# Variants of a minibinder against a Deinococcus PqqD family protein

A tyrosine on an exposed β-strand distinguished the site studied here, on a PqqD family protein from Deinococcus. The strand offered free backbone hydrogen-bonding groups, with a sheet face to one side and helices to the other. All structures and binding outcomes described below came from a structure prediction model, and none was measured experimentally.

Target sequence: MTLKDSWEAHPDVLVTDLGDELVLLDPRRGEMYSVTGAGSAAWRALPGDLAHLTGAVTAAYDVDAARAGEDLRTLLAELEARGLVWNCQTG

Starting binder, 89 residues: DKKEKKLKKKQKKLLKKMIKLVKEKQEKQGNFPINIGLTLVFIPSSPAAVKLENVIMDFHYSQKNKIDEEKVLKKAEETYEEFKKIIKQ

Structure prediction before any mutation:
Amino acid sequence: MTLKDSWEAHPDVLVTDLGDELVLLDPRRGEMYSVTGAGSAAWRALPGDLAHLTGAVTAAYDVDAARAGEDLRTLLAELEARGLVWNCQTG
Amino acid sequence: DKKEKKLKKKQKKLLKKMIKLVKEKQEKQGNFPINIGLTLVFIPSSPAAVKLENVIMDFHYSQKNKIDEEKVLKKAEETYEEFKKIIKQ
Repeated sequence: MTLKDSWEAHPDVLVTDLGDELVLLDPRRGEMYSVTGAGSAAWRALPGDLAHLTGAVTAAYDVDAARAGEDLRTLLAELEARGLVWNCQTG
Repeated sequence: DKKEKKLKKKQKKLLKKMIKLVKEKQEKQGNFPINIGLTLVFIPSSPAAVKLENVIMDFHYSQKNKIDEEKVLKKAEETYEEFKKIIKQ
């Protein structure tokens, strides 16, 4: 049996959809973030593993898939460090 | 339904104006996210950012608790006038 990573938004994050921009508000810390472009496409594809999220980005943007995956891993790590997403294993 | 759709459009338009101004004020503070074609911008706390946070929370609260959205939008527009004074727009 292979465990799969699944990234998902923290349930307390308030997401305001402005179309081409998402505003993330973490009321636990009083912090806001703006996500635009390829980042917003990745966020909208949550939950999912890295491959799923990368696919959402390359479906919406003309970018190299390997580069998108590498950059998205960095974005997810930053979001996780700020408590906006978490990584769940699903089986 | 038509009335609710118009209110949501006005809410979105107001928020777009506020977030744009806050981001312009923050751009030169050197707190930029990892920029790799995936854009994440941290918005630090400030008097203007607090006004924006409150408007966002009021919209979410009103939707969750089925409070009169016209009243909430009117309050948000008043907050926006105060916000403009702070941001000096």

The binder's second strand paired with the target's strand, binder T39, V41 and I43 forming backbone hydrogen bonds with target T36, S34 and M32. Binder L40 and F42 lay against the tyrosine, target Y33, while the binder's two helices covered the sheet around target L18 and L25. Each variant was made from the current lead, initially this design.

## 1. F42L/P44L

On the binder's pairing strand, F42 had rested against target E31 and Y33, while P44 had no lasting contact. Predicted binding was greatly reduced, and the variant could not be placed reliably. Losing the ring beside target Y33 may have contributed, but the two swaps were not separated.

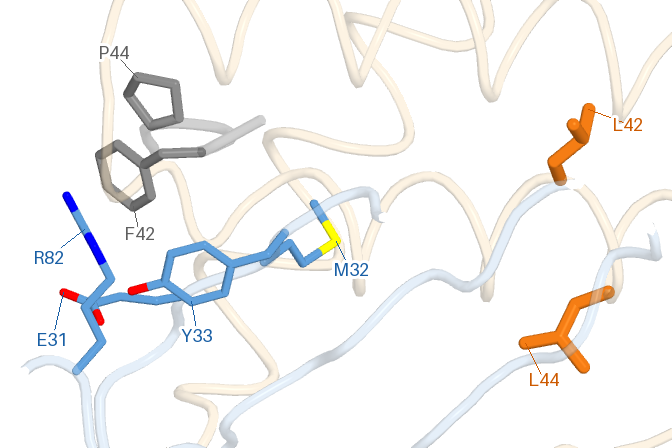
F42L/P44L laid onto the earlier pose, with old side chains in gray, new ones in orange, and target E31, M32, Y33 and R82 in blue. Only one of the repeated predictions is pictured each time, with dashes for its possible hydrogen bonds; a bond that most other predictions lack is treated as absent in the text.

## 2. D1S/V41L

Binder D1 had no steady partner, and V41 was bonded through its backbone to target S34. Predicted affinity increased, and both swaps were carried forward in the current lead. L41 kept the bond and also packed against S34, while binder I34 gained contact with target R82 and binder I36 left target D71. Leucine's longer reach was a plausible cause, although S1 could not be excluded.

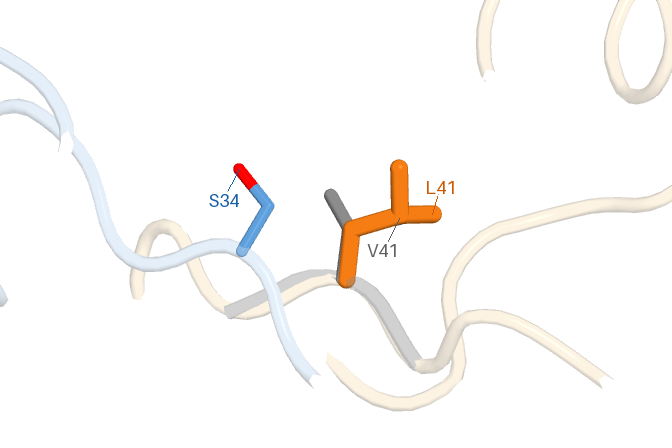
V41L beside target S34.

## 3. L15Y/L38I

L15, in the binder's first helix, had touched target L18, and the loop residue L38 had lain against target D71 and L75. This pair sharply reduced predicted binding. Y15 still reached L18, but I38 left the target helix and only grazed target T36. Branching close to the backbone may have suited the loop poorly.

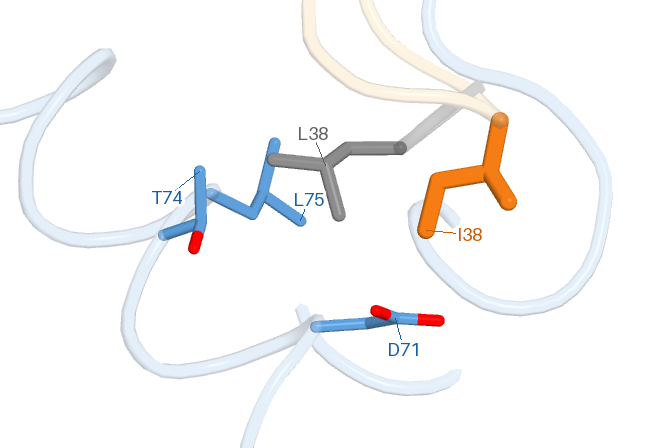
L38I with target D71, T74 and L75.

## 4. L40F/I43T

Binder L40 had sat among target Y33, L75 and L79, and I43 had both packed against and hydrogen-bonded to target M32. Predicted affinity decreased. F40 met target E31 and Y33 but neither leucine, T43 held no steady contact, and the backbone bond from binder T39 to target T36 disappeared. The strand pairing appeared to have loosened at both ends.

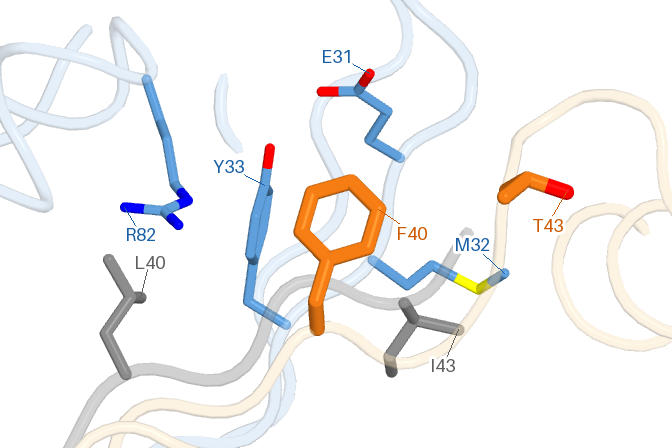
L40F/I43T with target E31, M32, Y33 and R82, the old binder laid onto the new pose.

## 5. L38N/L41W

In the current lead, L38 contacted target D71 and L75, and L41 contacted target S34. Predicted binding was essentially unchanged, and the swaps were not kept. N38 merely brushed target T36, while W41 preserved the backbone bond to S34. The leucine's helix contacts therefore seemed dispensable, unless the tryptophan compensated for them.

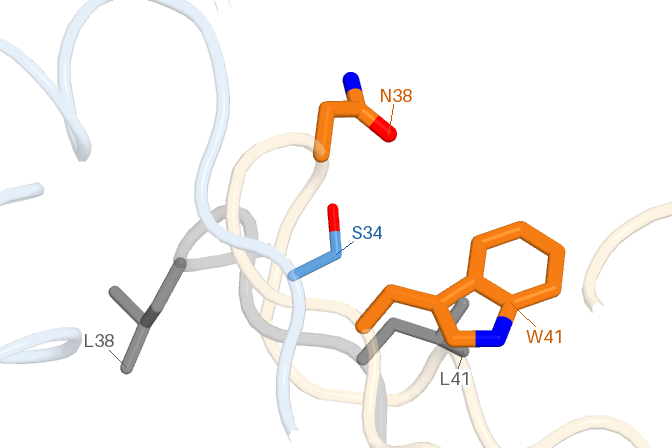
L38N/L41W with target S34, the old binder superimposed on the new pose.

## 6. K16M/L38I/L40Y/L52P

Binder K16 had touched target L18, L38 and L40 had shared target L75, and L52, in the second helix, had covered target M32. Predicted affinity decreased steeply, and no dependable complex emerged. Proline lacks the amide hydrogen a helix needs, and tyrosine would bring a hydroxyl into a largely nonpolar site, but no single swap could be blamed.

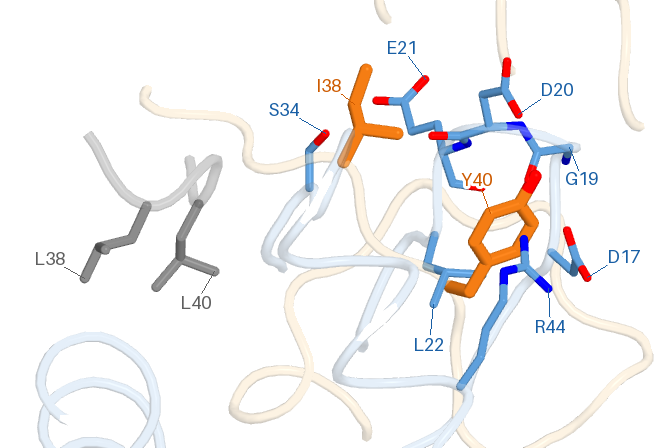
L38I/L40Y laid onto the earlier pose, with target residues including D17, E21, L22 and S34.

## 7. K16M/F42D

Binder K16 had leaned on target L18, and F42 on target E31 and Y33. The result was a large reduction in predicted binding. M16 retained its contact, but D42 found no partner, the binder shifted, and its T39 lost the backbone bond to target T36. A short carboxylate probably covered Y33 poorly and may have been repelled by E31.

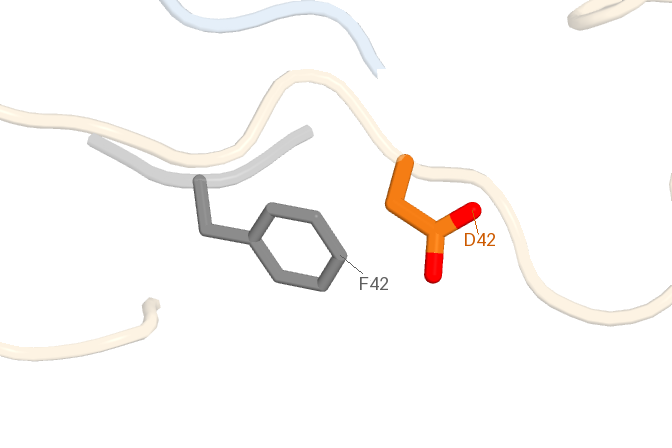
F42D, with the old binder laid onto the new pose.

## 8. K16E/N35H/L38K/L52Q

Binder N35 had no regular contact, whereas K16 met target L18, L38 met target D71 and L75, and L52 met target M32. Predicted binding was severely reduced. The binder's position was too uncertain to assign contacts, though exchanging two interface leucines for polar residues plausibly removed too much hydrophobic surface.

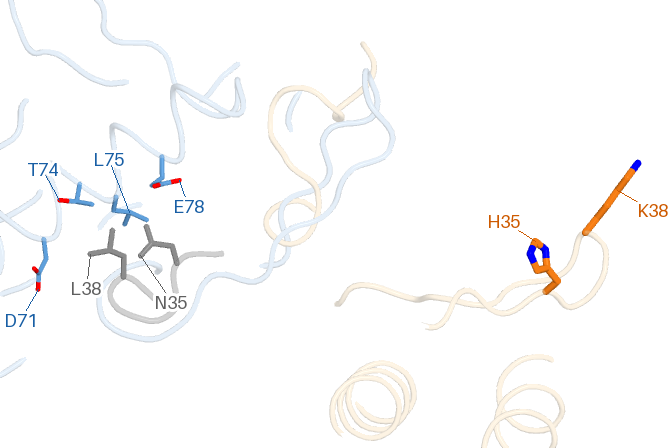
L38K/N35H laid onto the earlier pose, near target D71, T74, L75 and E78.

## 9. L15Q/H60N

Binder L15 had packed against target L18. H60, in the second helix, had touched target L14 and hydrogen-bonded to target T16 and the V15 backbone. Predicted affinity decreased markedly. Q15 only skimmed T16, and N60 kept the L14 contact without either bond. Asparagine was perhaps too short to replace histidine, although the lost L18 packing could also have mattered.

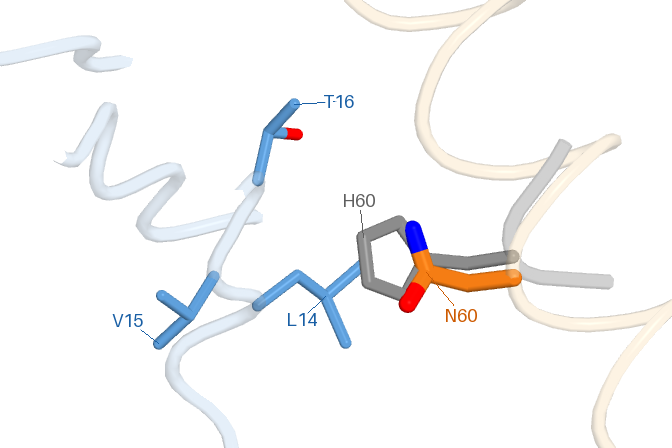
H60N beside target L14, V15 and T16.

## 10. L38F/L41I/F42Q/E53M

Binder L38 had contacted target D71 and L75, L41 target S34, and F42 target E31 and Y33. Binder E53 had lain over target L25, G30 and M32. The swaps left predicted binding about the same and were not retained. F38 added target A38 and G39, I41 kept only the backbone bond, Q42 still touched Y33, and M53 had the glutamate's partners. Gains and losses may have cancelled.

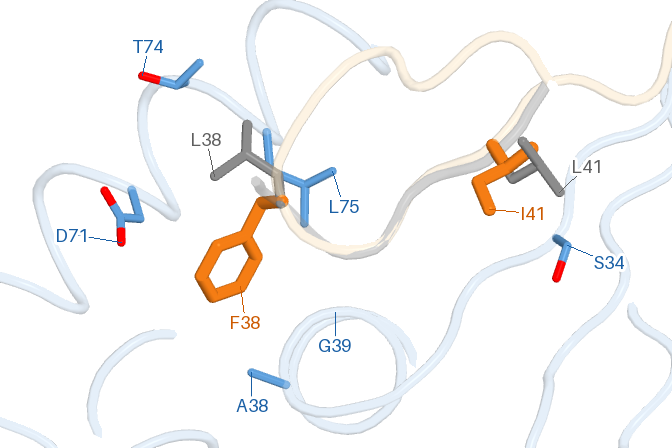
L38F/L41I with target S34, A38, G39, D71, T74 and L75.

## 11. L40F/L41Y/I43L/M57F

Along the binder's strand, L40 had engaged target Y33, L75 and L79, L41 target S34, and I43 target M32. M57, in the second helix, had touched target L25. A large decrease in predicted affinity followed, with no trustworthy binding geometry. Three new aromatic rings may have overcrowded the interface.

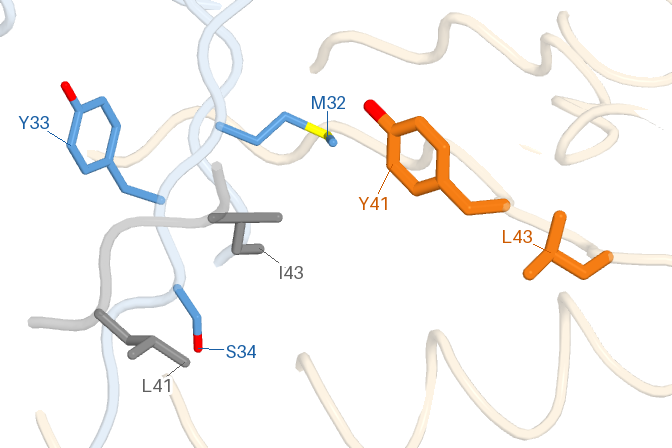
L41Y/I43L laid onto the earlier pose, beside target M32, Y33 and S34.

## 12. L38I/L41V

Binder L38 had rested on target D71 and L75, and L41 on target S34. Predicted binding was strongly reduced, and the binder's placement was unresolved. Because the starting design had docked with V41, suspicion fell mainly on I38, which had also accompanied the large losses in variants 3 and 6.

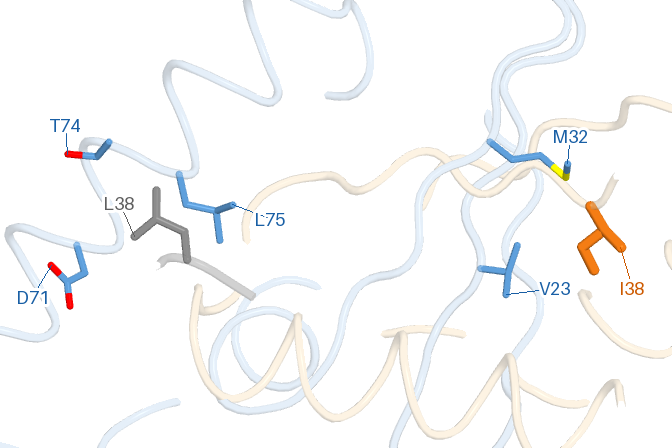
L38I laid onto the earlier pose, with target V23, M32, D71, T74 and L75.

## 13. K5L/I19L/P44L/E53K

Binder K5 and P44 had no persistent contacts, I19 touched target V23, and E53 touched target L25, G30 and M32. Predicted binding was improved, and the variant became the current lead with all four swaps. L5 made no steady contact, L19 met target E21, and K53 added a hydrogen bond to the G30 backbone. L44 packed against target M32 and Y33 and bonded to the M32 backbone.

The strand pairing had slipped by one residue, so that binder L40, F42 and L44 now faced target T36, S34 and M32. Binder L38 moved to target Y61 and V63. Replacing proline supplied a backbone amide hydrogen that probably permitted this register, although variant 1 showed that P44L did not guarantee a gain.

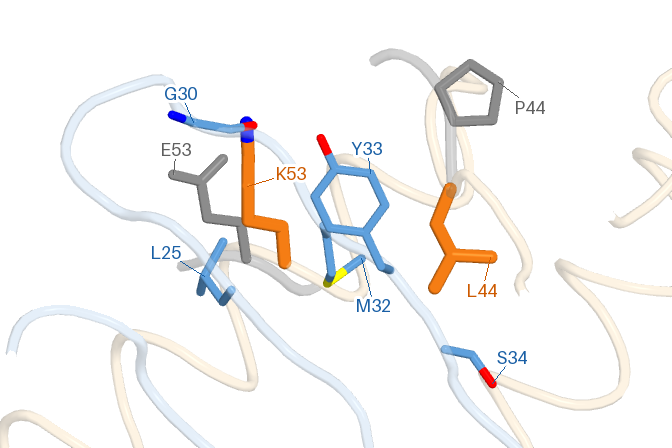
E53K/P44L with target L25, G30, M32, Y33 and S34.

## 14. I36F/T39L/F42R/L52M

Binder I36 had lain along target D71, T74 and L75, and T39 had hydrogen-bonded to the backbone of target G39. Binder F42 paired with target S34, and L52 covered target M32. Predicted affinity decreased. F36 lost the helix, L39 paired with target T36 as in the earlier register, and M52 stayed on M32. R42 touched target Y33 and formed a salt bridge with target E31, which apparently did not offset the rearrangement.

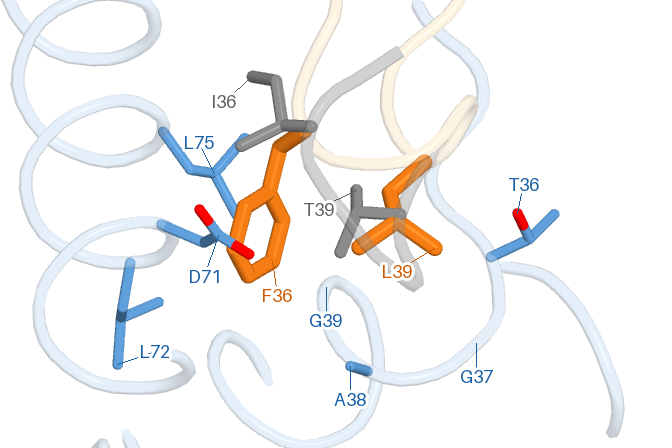
T39L/I36F with target residues including T36, G39, D71 and L75.

## 15. L38Y/I43F

Binder L38 had packed against target Y61 and V63 and shared a backbone bond with target A38, while I43 touched target Y33. With these swaps, predicted binding was reduced. Y38 made only glancing contact with target T36, and F43 bonded to the backbone of target M32, again indicating the earlier register. The larger rings may have fitted the shifted arrangement less well.

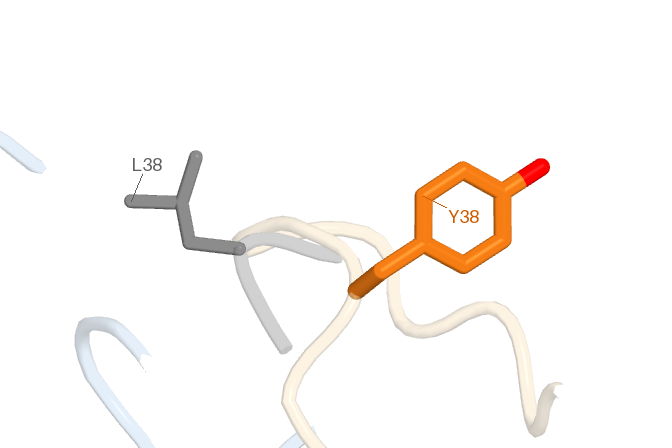
L38Y, with the old binder superimposed on the new pose.

## 16. K12H/F42L/L44D/L52I

Binder K12 had touched target L18, F42 had paired with target S34, and L44 and L52 had both engaged target M32. Predicted affinity decreased. H12 and I52 kept their partners, but D44 disengaged, L42 moved to target Y33, and binder T39 again paired with target T36. Aspartate, a poor strand former with little nonpolar surface, probably could not anchor the strand's end.

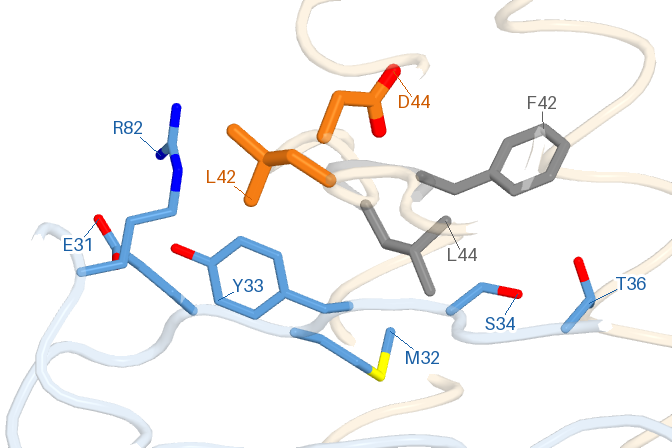
F42L/L44D with target E31, M32, Y33, S34, T36 and R82.

## The resulting design and the target's preferences

The best design was variant 13, which carried D1S/K5L/I19L/V41L/P44L/E53K. Its predicted binding was greatly improved over the start, and its interface was modelled with confidence.

Final sequence: SKKELKLKKKQKKLLKKMLKLVKEKQEKQGNFPINIGLTLLFILSSPAAVKLKNVIMDFHYSQKNKIDEEKVLKKAEETYEEFKKIIKQ

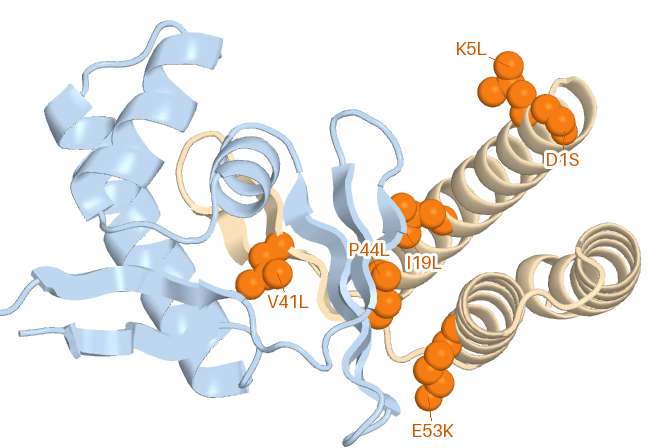
The final complex, with the target in pale blue, the binder in pale orange and side chains that differ from the start as orange spheres.

The predictions favored a binder strand paired through positions 40, 42 and 44 with target T36, S34 and M32. The preferred side chains were leucine at 40, 41 and 44, phenylalanine at 42 and isoleucine at 43. Nearby, binder I36 and T39 met target L75, and L38 reached target Y61 and V63, although asparagine and phenylalanine had been tolerated at 38 in earlier combinations.

On the sheet face, the predictions favored nonpolar binder residues, with L15 against target L18, L52 against target M32, and I56 and M57 against target L25. Polar contacts completed the interface, from binder K23 to target E21, K53 to target G30, and H60 to target T16. They disfavored isoleucine at binder position 38, aromatic rings at 40, leucine at 42, aspartate at 42 or 44, and proline in the second helix, though each of these was seen only alongside other swaps.